Interface replacements in a nanobody against chromosome 2 open reading frame 76

The target was chromosome 2 open reading frame 76, from Theria: MSSEKATITVRLIRSFEHRNFKPLVYHGVNLDQTVKEFIVFLKKDVPLRTGLPPPFKHYKYDKMKIIHQAHKSKTNELVLSLEDDDRLLLKEDWTMKAAGVANETEIAFFCEEDYKNYKANPVSSW

The starting nanobody, numbered sequentially along its chain, was: QVQLQESGGGLVQAGGSLRLSCAASGSISSLFYAGWYRQAPGKEREFVATILWSGSTYYADSVKGRFTISRDNAKNTVYLQMNSLKPEDTAVYYCAVDTSASDEFSEEDFYWGQGTQVTVSS

In silico complex, binder last:
């Protein structure tokens, strides 16, 4: 009853400006856990991956936002939509389920400071 | 200051089972993050399974439904029960432990085992 398990894709965003990101897929994720617990797991797991370039392993990821399918296409080629933060940013003390995460949800994992700086001046450096 | 002793690897037929153990000893008060990673020759090291101090568990897509991670906090030991083994599971399996209550990763609090070979024949 208390365990609802899901497949989650985590999009690690190293740079919004340069569209530098990598996906990771996790199975058996318990949606009754808190967002904070999942963040702690990712902060410990990501540095251990030999398949990630060093810049992705040493980056300070601390915030998550749901990647909604309606925002994924045609959004000026952004790696993450800048809209709907109130609804789509995950609150750490909520369960994953309460925060809106379901099976096959894609979640961006990024540095909040970099996100705020990019939102203030969303110039792409293609 | 912390030593990890892995055991339970070996040769097994496809469809078989193995149970890996990783016992932590030394200057350790608790296991805050414990897990298993694996690396086949010529491949990148991949995540297999993790258990947090809270009891939360996470699994790689490639092992879903077949592997179960567990822990015995009294013995500071982490287990990986591997069922329905496939030739693709052949790899060196590494235990990984973080002893820090901090949510930040630090190499000083992080330990790897030396690895145990698992070979699954078809």

All structures and binding outcomes here are computed predictions, with no experimental measurement behind them.

The first step was Y33L/D103S. The binder's Tyr33, in CDR1, lay against target Phe41 and Lys44, while Asp103, in CDR3, formed salt bridges with target Lys36 and Lys43. Relative to the starting design, the pair seemed to leave predicted complex formation about the same, so the start remained the template for further replacements. Leu33 kept only the Lys44 contact, and Ser103 merely grazed the target. The salt bridges were apparently dispensable, at least alongside Leu33.

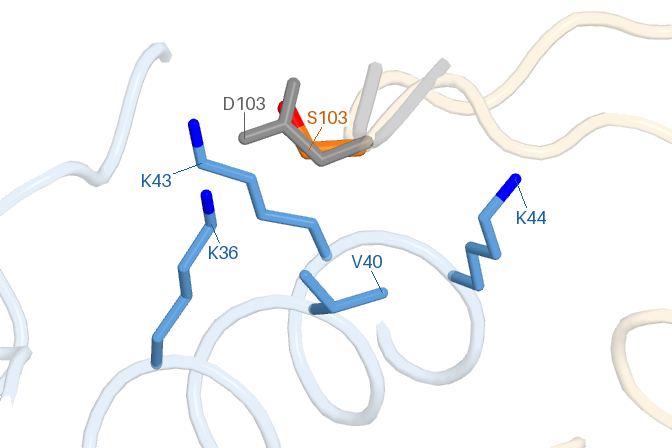
D103S, with the old side chain gray, the new one orange, and target Lys36, Val40, Lys43 and Lys44 blue. Here and below, any dashes link polar atoms that lie close in one sampled model; the discussion ignores those that don't recur across predictions.

D98S/D103N neutralized two CDR3 aspartates: Asp98, paired with target Lys44, and Asp103, paired with target Lys36 and Lys43. This made the predicted interaction far weaker than the template's, and it was dropped. No reliable bound arrangement emerged. Removing both charges opposite a lysine-rich helix may have been too much.

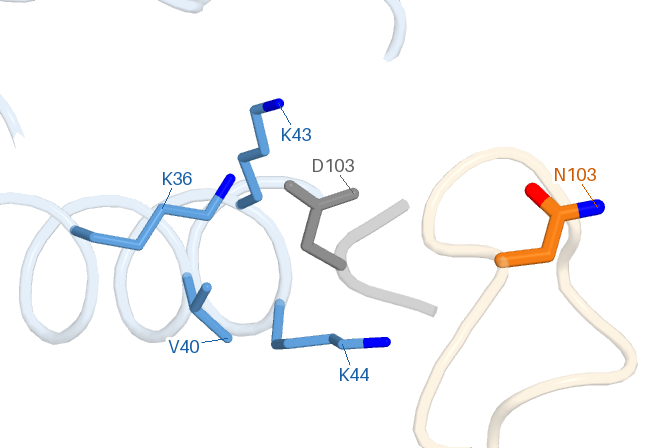
D103N laid onto the earlier design's pose, beside target Lys36, Val40, Lys43 and Lys44.

Y58P/D98P replaced Asp98 again, together with CDR2 Tyr58, which hydrogen-bonded to target Gln33 and rested on Phe38 and Phe41. With both prolines present, the binder's hold was expected to loosen greatly, and neither was kept. The binder could not be placed with confidence. Besides removing those side-chain contacts, proline could have distorted the backbone at either site.

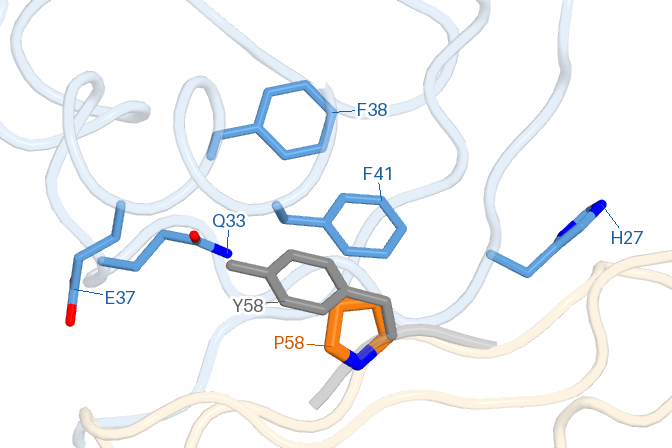
Y58P superimposed on the earlier pose, with target His27, Gln33, Glu37, Phe38 and Phe41.

Y59L/D103Y changed CDR2 Tyr59, whose backbone bonded to that of target His27, and the salt-bridging Asp103. The variant lost much of its predicted affinity and was set aside. Its binding geometry was uncertain, so the contacts could not show which replacement was responsible.

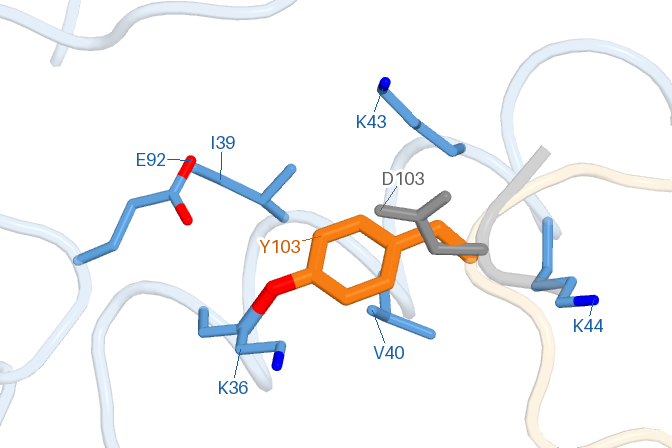
D103Y among target Lys36, Ile39, Val40, Lys43, Lys44 and Glu92.

Y33L/S56N revisited Tyr33, on target Phe41 and Lys44, and changed CDR2 Ser56, which only brushed target Gln33 and Glu37. Following these replacements, the modelled complex showed improved binding, and this became the template. Asn56 hydrogen-bonded to target Asn30 and Glu37, Leu33 retained target Lys44, and the backbone of binder Ser100 gained a bond to that lysine. The longer reach of the amide was a plausible cause, although neither replacement was tested alone.

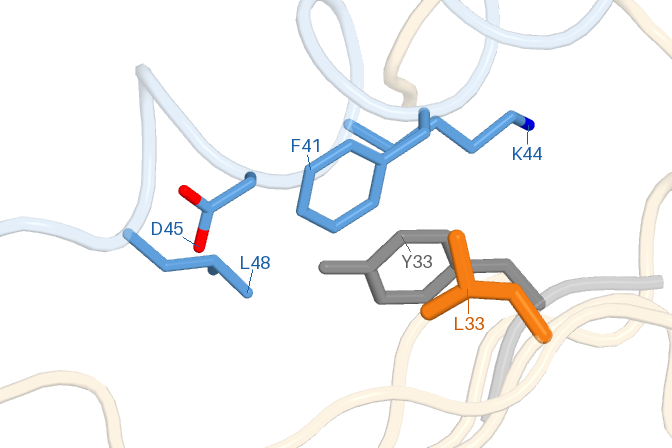
Y33L beside target Phe41, Lys44, Asp45 and Leu48.

L52V/F105W shortened CDR2 Leu52, which lay on target Glu37 and Phe41, and enlarged CDR3 Phe105, which lay on target Pro47 and Leu48. Relative to the template, the pair seemed to disfavor complex formation in the model and was not retained. Val52 touched only Phe41. Trp105 added target Lys44, but binder Trp112 lost target Leu48, and binder Phe47 lost target Phe41. The changes in size may have unsettled this framework packing.

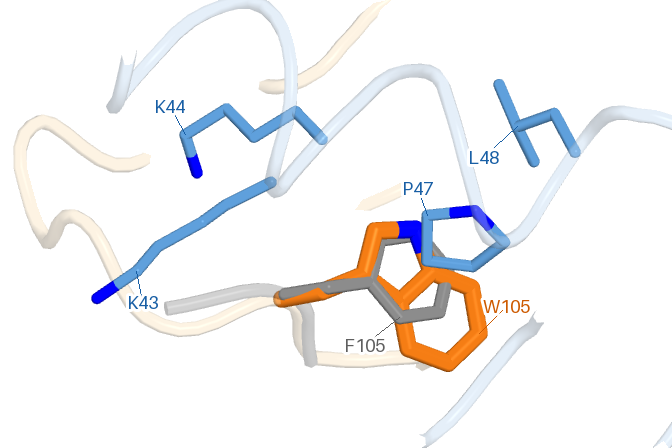
F105W with target Lys43, Lys44, Pro47 and Leu48.

D98F/A101E altered CDR3 at Asp98, the salt-bridge partner of target Lys44, and at Ala101, which had no lasting target contact. It made the predicted interaction stronger, and both replacements entered the template. Phe98 lay against target Lys44 and Leu48, and binder Phe105 also reached Lys44, while Glu101 found no steady partner. Covering the lysine's aliphatic stem and the nearby leucine may have outweighed the salt bridge, though Glu101 could have helped by preserving the loop's net charge.

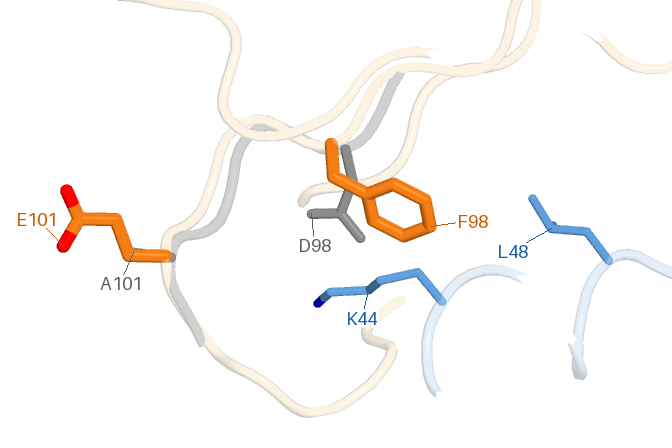
D98F/A101E with target Lys44 and Leu48.

S102R replaced a CDR3 serine whose backbone hydrogen-bonded to target Lys44. With arginine there, the binder's hold was predicted to loosen sharply, so the serine stayed. Arg102 made no persistent contact, binder Phe98 and Arg45 lost their packing and hydrogen bond, respectively, to target Leu48, and binder Glu44 left target Gly51. A long cation probably suited neither the loop's shape nor the target's lysines.

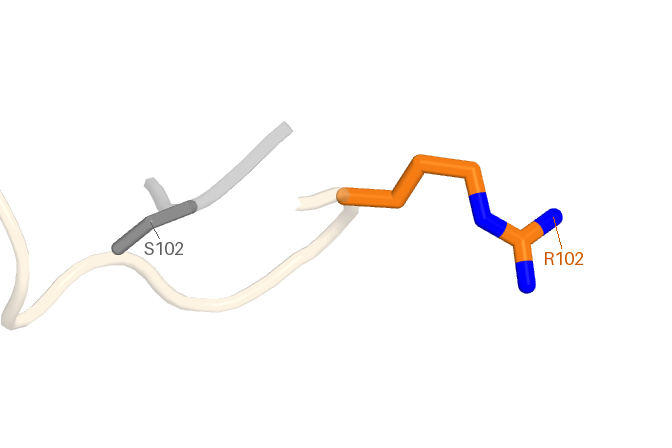
S102R, with the old binder laid onto the new pose and no target residue near enough to draw.

F110W enlarged a CDR3 ring that sat on target Leu48. The variant lost a great deal of computed affinity and was discarded. Trp110 reached both Lys44 and Leu48 of the target, but binder Phe98 lost Leu48, Phe105 lost Lys44, and Glu104 lost its salt bridge to target Lys43. The indole seemed to make room for itself at its neighbours' expense.

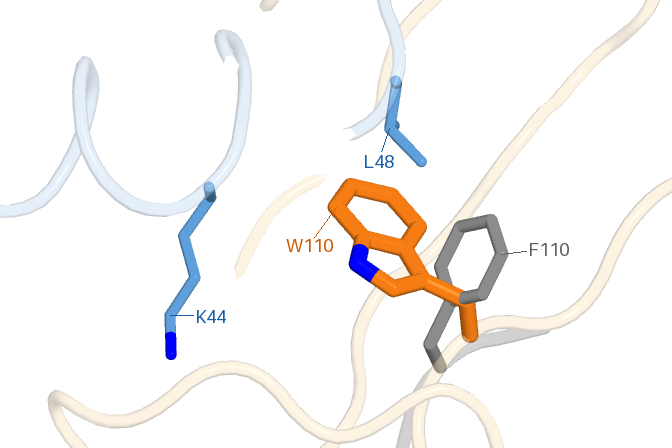
F110W next to target Lys44 and Leu48.

F32D/Y59H changed CDR1 Phe32, which touched target Val40, and Tyr59, which leaned on target His27 and bonded to its backbone. Afterwards the complex showed severely impaired predicted binding, and the template stood. There was no trustworthy pose to inspect. A carboxylate beside valine could be costly, but its effect could not be separated from that of His59.

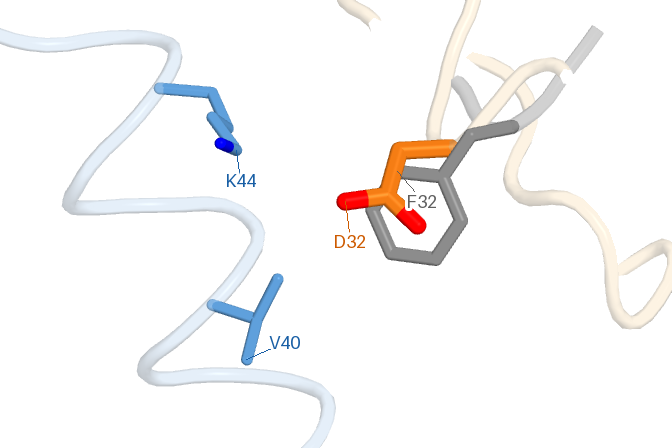
F32D placed on the earlier pose, near target Val40 and Lys44.

L52I exchanged a CDR2 leucine that by now only skimmed target Glu37 and Phe41. Relative to the template, it seemed to favor complex formation in the model and was carried forward. Ile52 settled against Glu37, with no other contacts changing. Branching nearer the backbone presumably fitted this face of the target helix better while preserving side-chain volume.

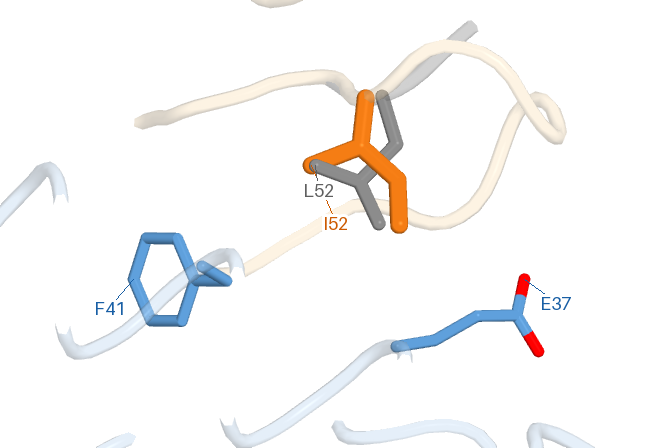
L52I beside target Glu37 and Phe41.

W53R/Y58H replaced two CDR2 aromatics. Trp53 covered target Glu37 and Val40, and Tyr58 sat among target Val29, Gln33, Phe38 and Phe41. The pair made the predicted interaction much weaker than the template's and was rejected. His58 kept most of the tyrosine's contacts, including the Gln33 hydrogen bond, whereas Arg53 had no stable partner, and binder Glu104 and Phe105 lost contacts with target Lys44. This suggested that the missing indole mattered, without clearing the histidine.

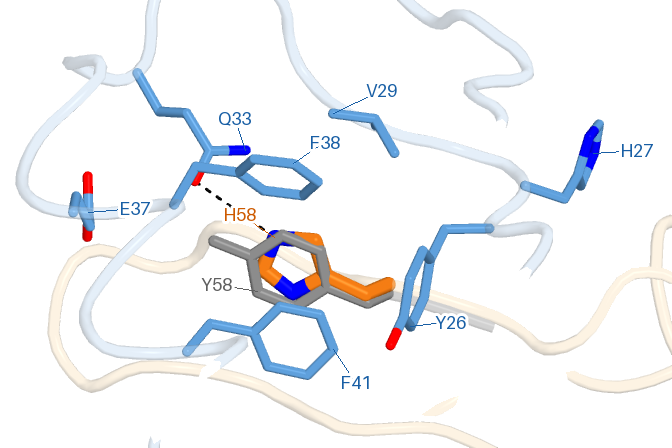
Y58H among target Tyr26, His27, Val29, Gln33, Glu37, Phe38 and Phe41.

T57G/F98Y changed CDR2 Thr57, in faint contact with target Lys5, Gly28 and Val29, and Phe98, on target Lys44 and Leu48. With both present, the binder's hold was expected to loosen, and the template was kept. Tyr98 retained Lys44 but lost Leu48, Gly57 scarcely met Gly28, and binder Asn56 lost its hydrogen bond to target Glu37. Either a hydroxyl in a nonpolar cluster or a more flexible CDR2 could have accounted for this.

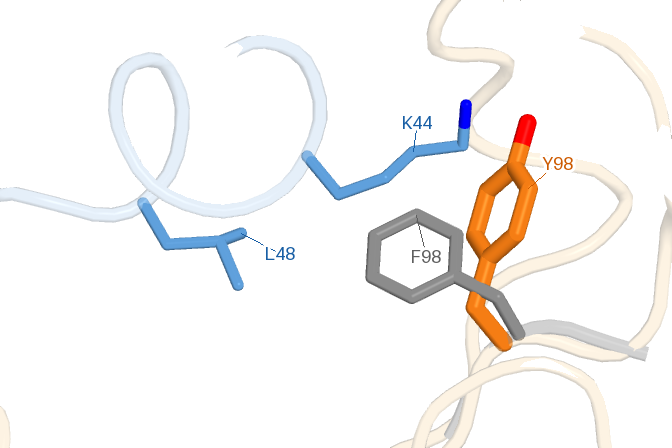
F98Y with target Lys44 and Leu48.

S102I/D103Y replaced Ser102, bonded through its backbone to target Lys44, and Asp103, which touched target Val40 and paired with Lys36. The variant's predicted affinity fell steeply, and it was not adopted. No dependable complex was obtained. Adjacent bulky residues may have been incompatible with the bound shape of CDR3.

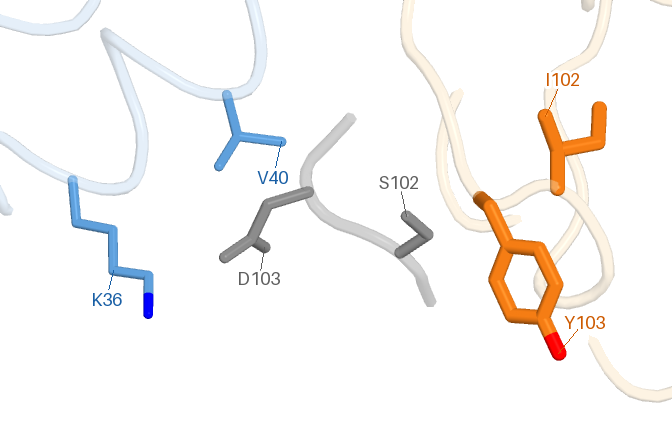
S102I/D103Y overlaid on the earlier pose, with target Lys36 and Val40.

I52F/S102N changed Ile52, resting on target Glu37, and Ser102, with its backbone bond to target Lys44. Following this step, the modelled complex showed greatly impaired binding, and the template was unchanged. The binder's position was unresolved. The ring may have been too large, or position 102 may have needed a small residue, since every variant that enlarged it fared badly.

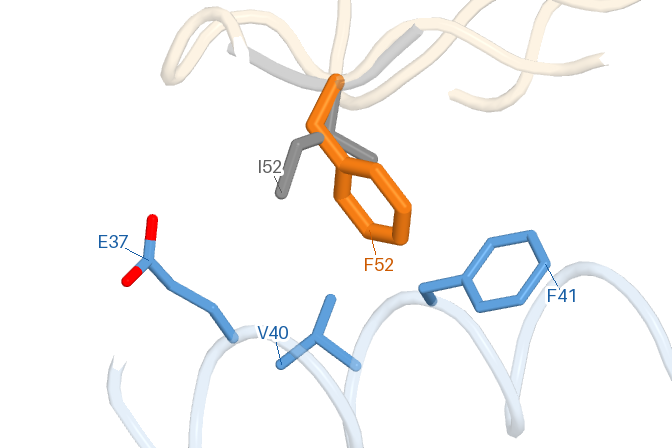
I52F laid onto the earlier pose, beside target Glu37, Val40 and Phe41.

The best design carried Y33L/L52I/S56N/D98F/A101E and was predicted to bind far better than the start, with a confidently modelled interface: QVQLQESGGGLVQAGGSLRLSCAASGSISSLFLAGWYRQAPGKEREFVATIIWSGNTYYADSVKGRFTISRDNAKNTVYLQMNSLKPEDTAVYYCAVFTSESDEFSEEDFYWGQGTQVTVSS

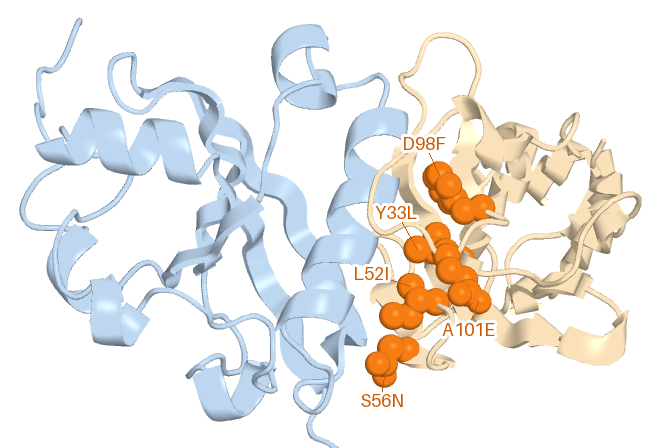
The final complex, with the target pale blue, the binder pale orange, and side chains that differ from the start as orange spheres.

Taken together, the predictions favored a closely fitted nonpolar cover over target Lys44 and Leu48, supplied by binder Leu33, Phe98, Phe105, Phe110 and Trp112. Around target Glu37, they favored isoleucine at binder position 52, tryptophan at 53, and hydrogen bonding from Ser54 and Asn56. Binder Tyr58 supplied an aromatic ring against target Phe38 and Phe41, as did Phe32 against target Val40 and Tyr59 against target His27. Framework Tyr37, Arg45 and Phe47 engaged the target from Asp45 to Thr50, and binder Glu104 paired with target Lys43, though these positions were never varied.

The clearest things to avoid were arginine in place of the binder's small Ser102 and tryptophan in place of Phe110. Paired replacements also argued, less directly, against prolines at 58 and 98, tyrosine at 98 or 103, tryptophan at 105, and giving up the native rings at 32, 53, 58 and 59. The predictions tolerated the loss of some salt bridges, and favored side chains that filled the available space without displacing their neighbours.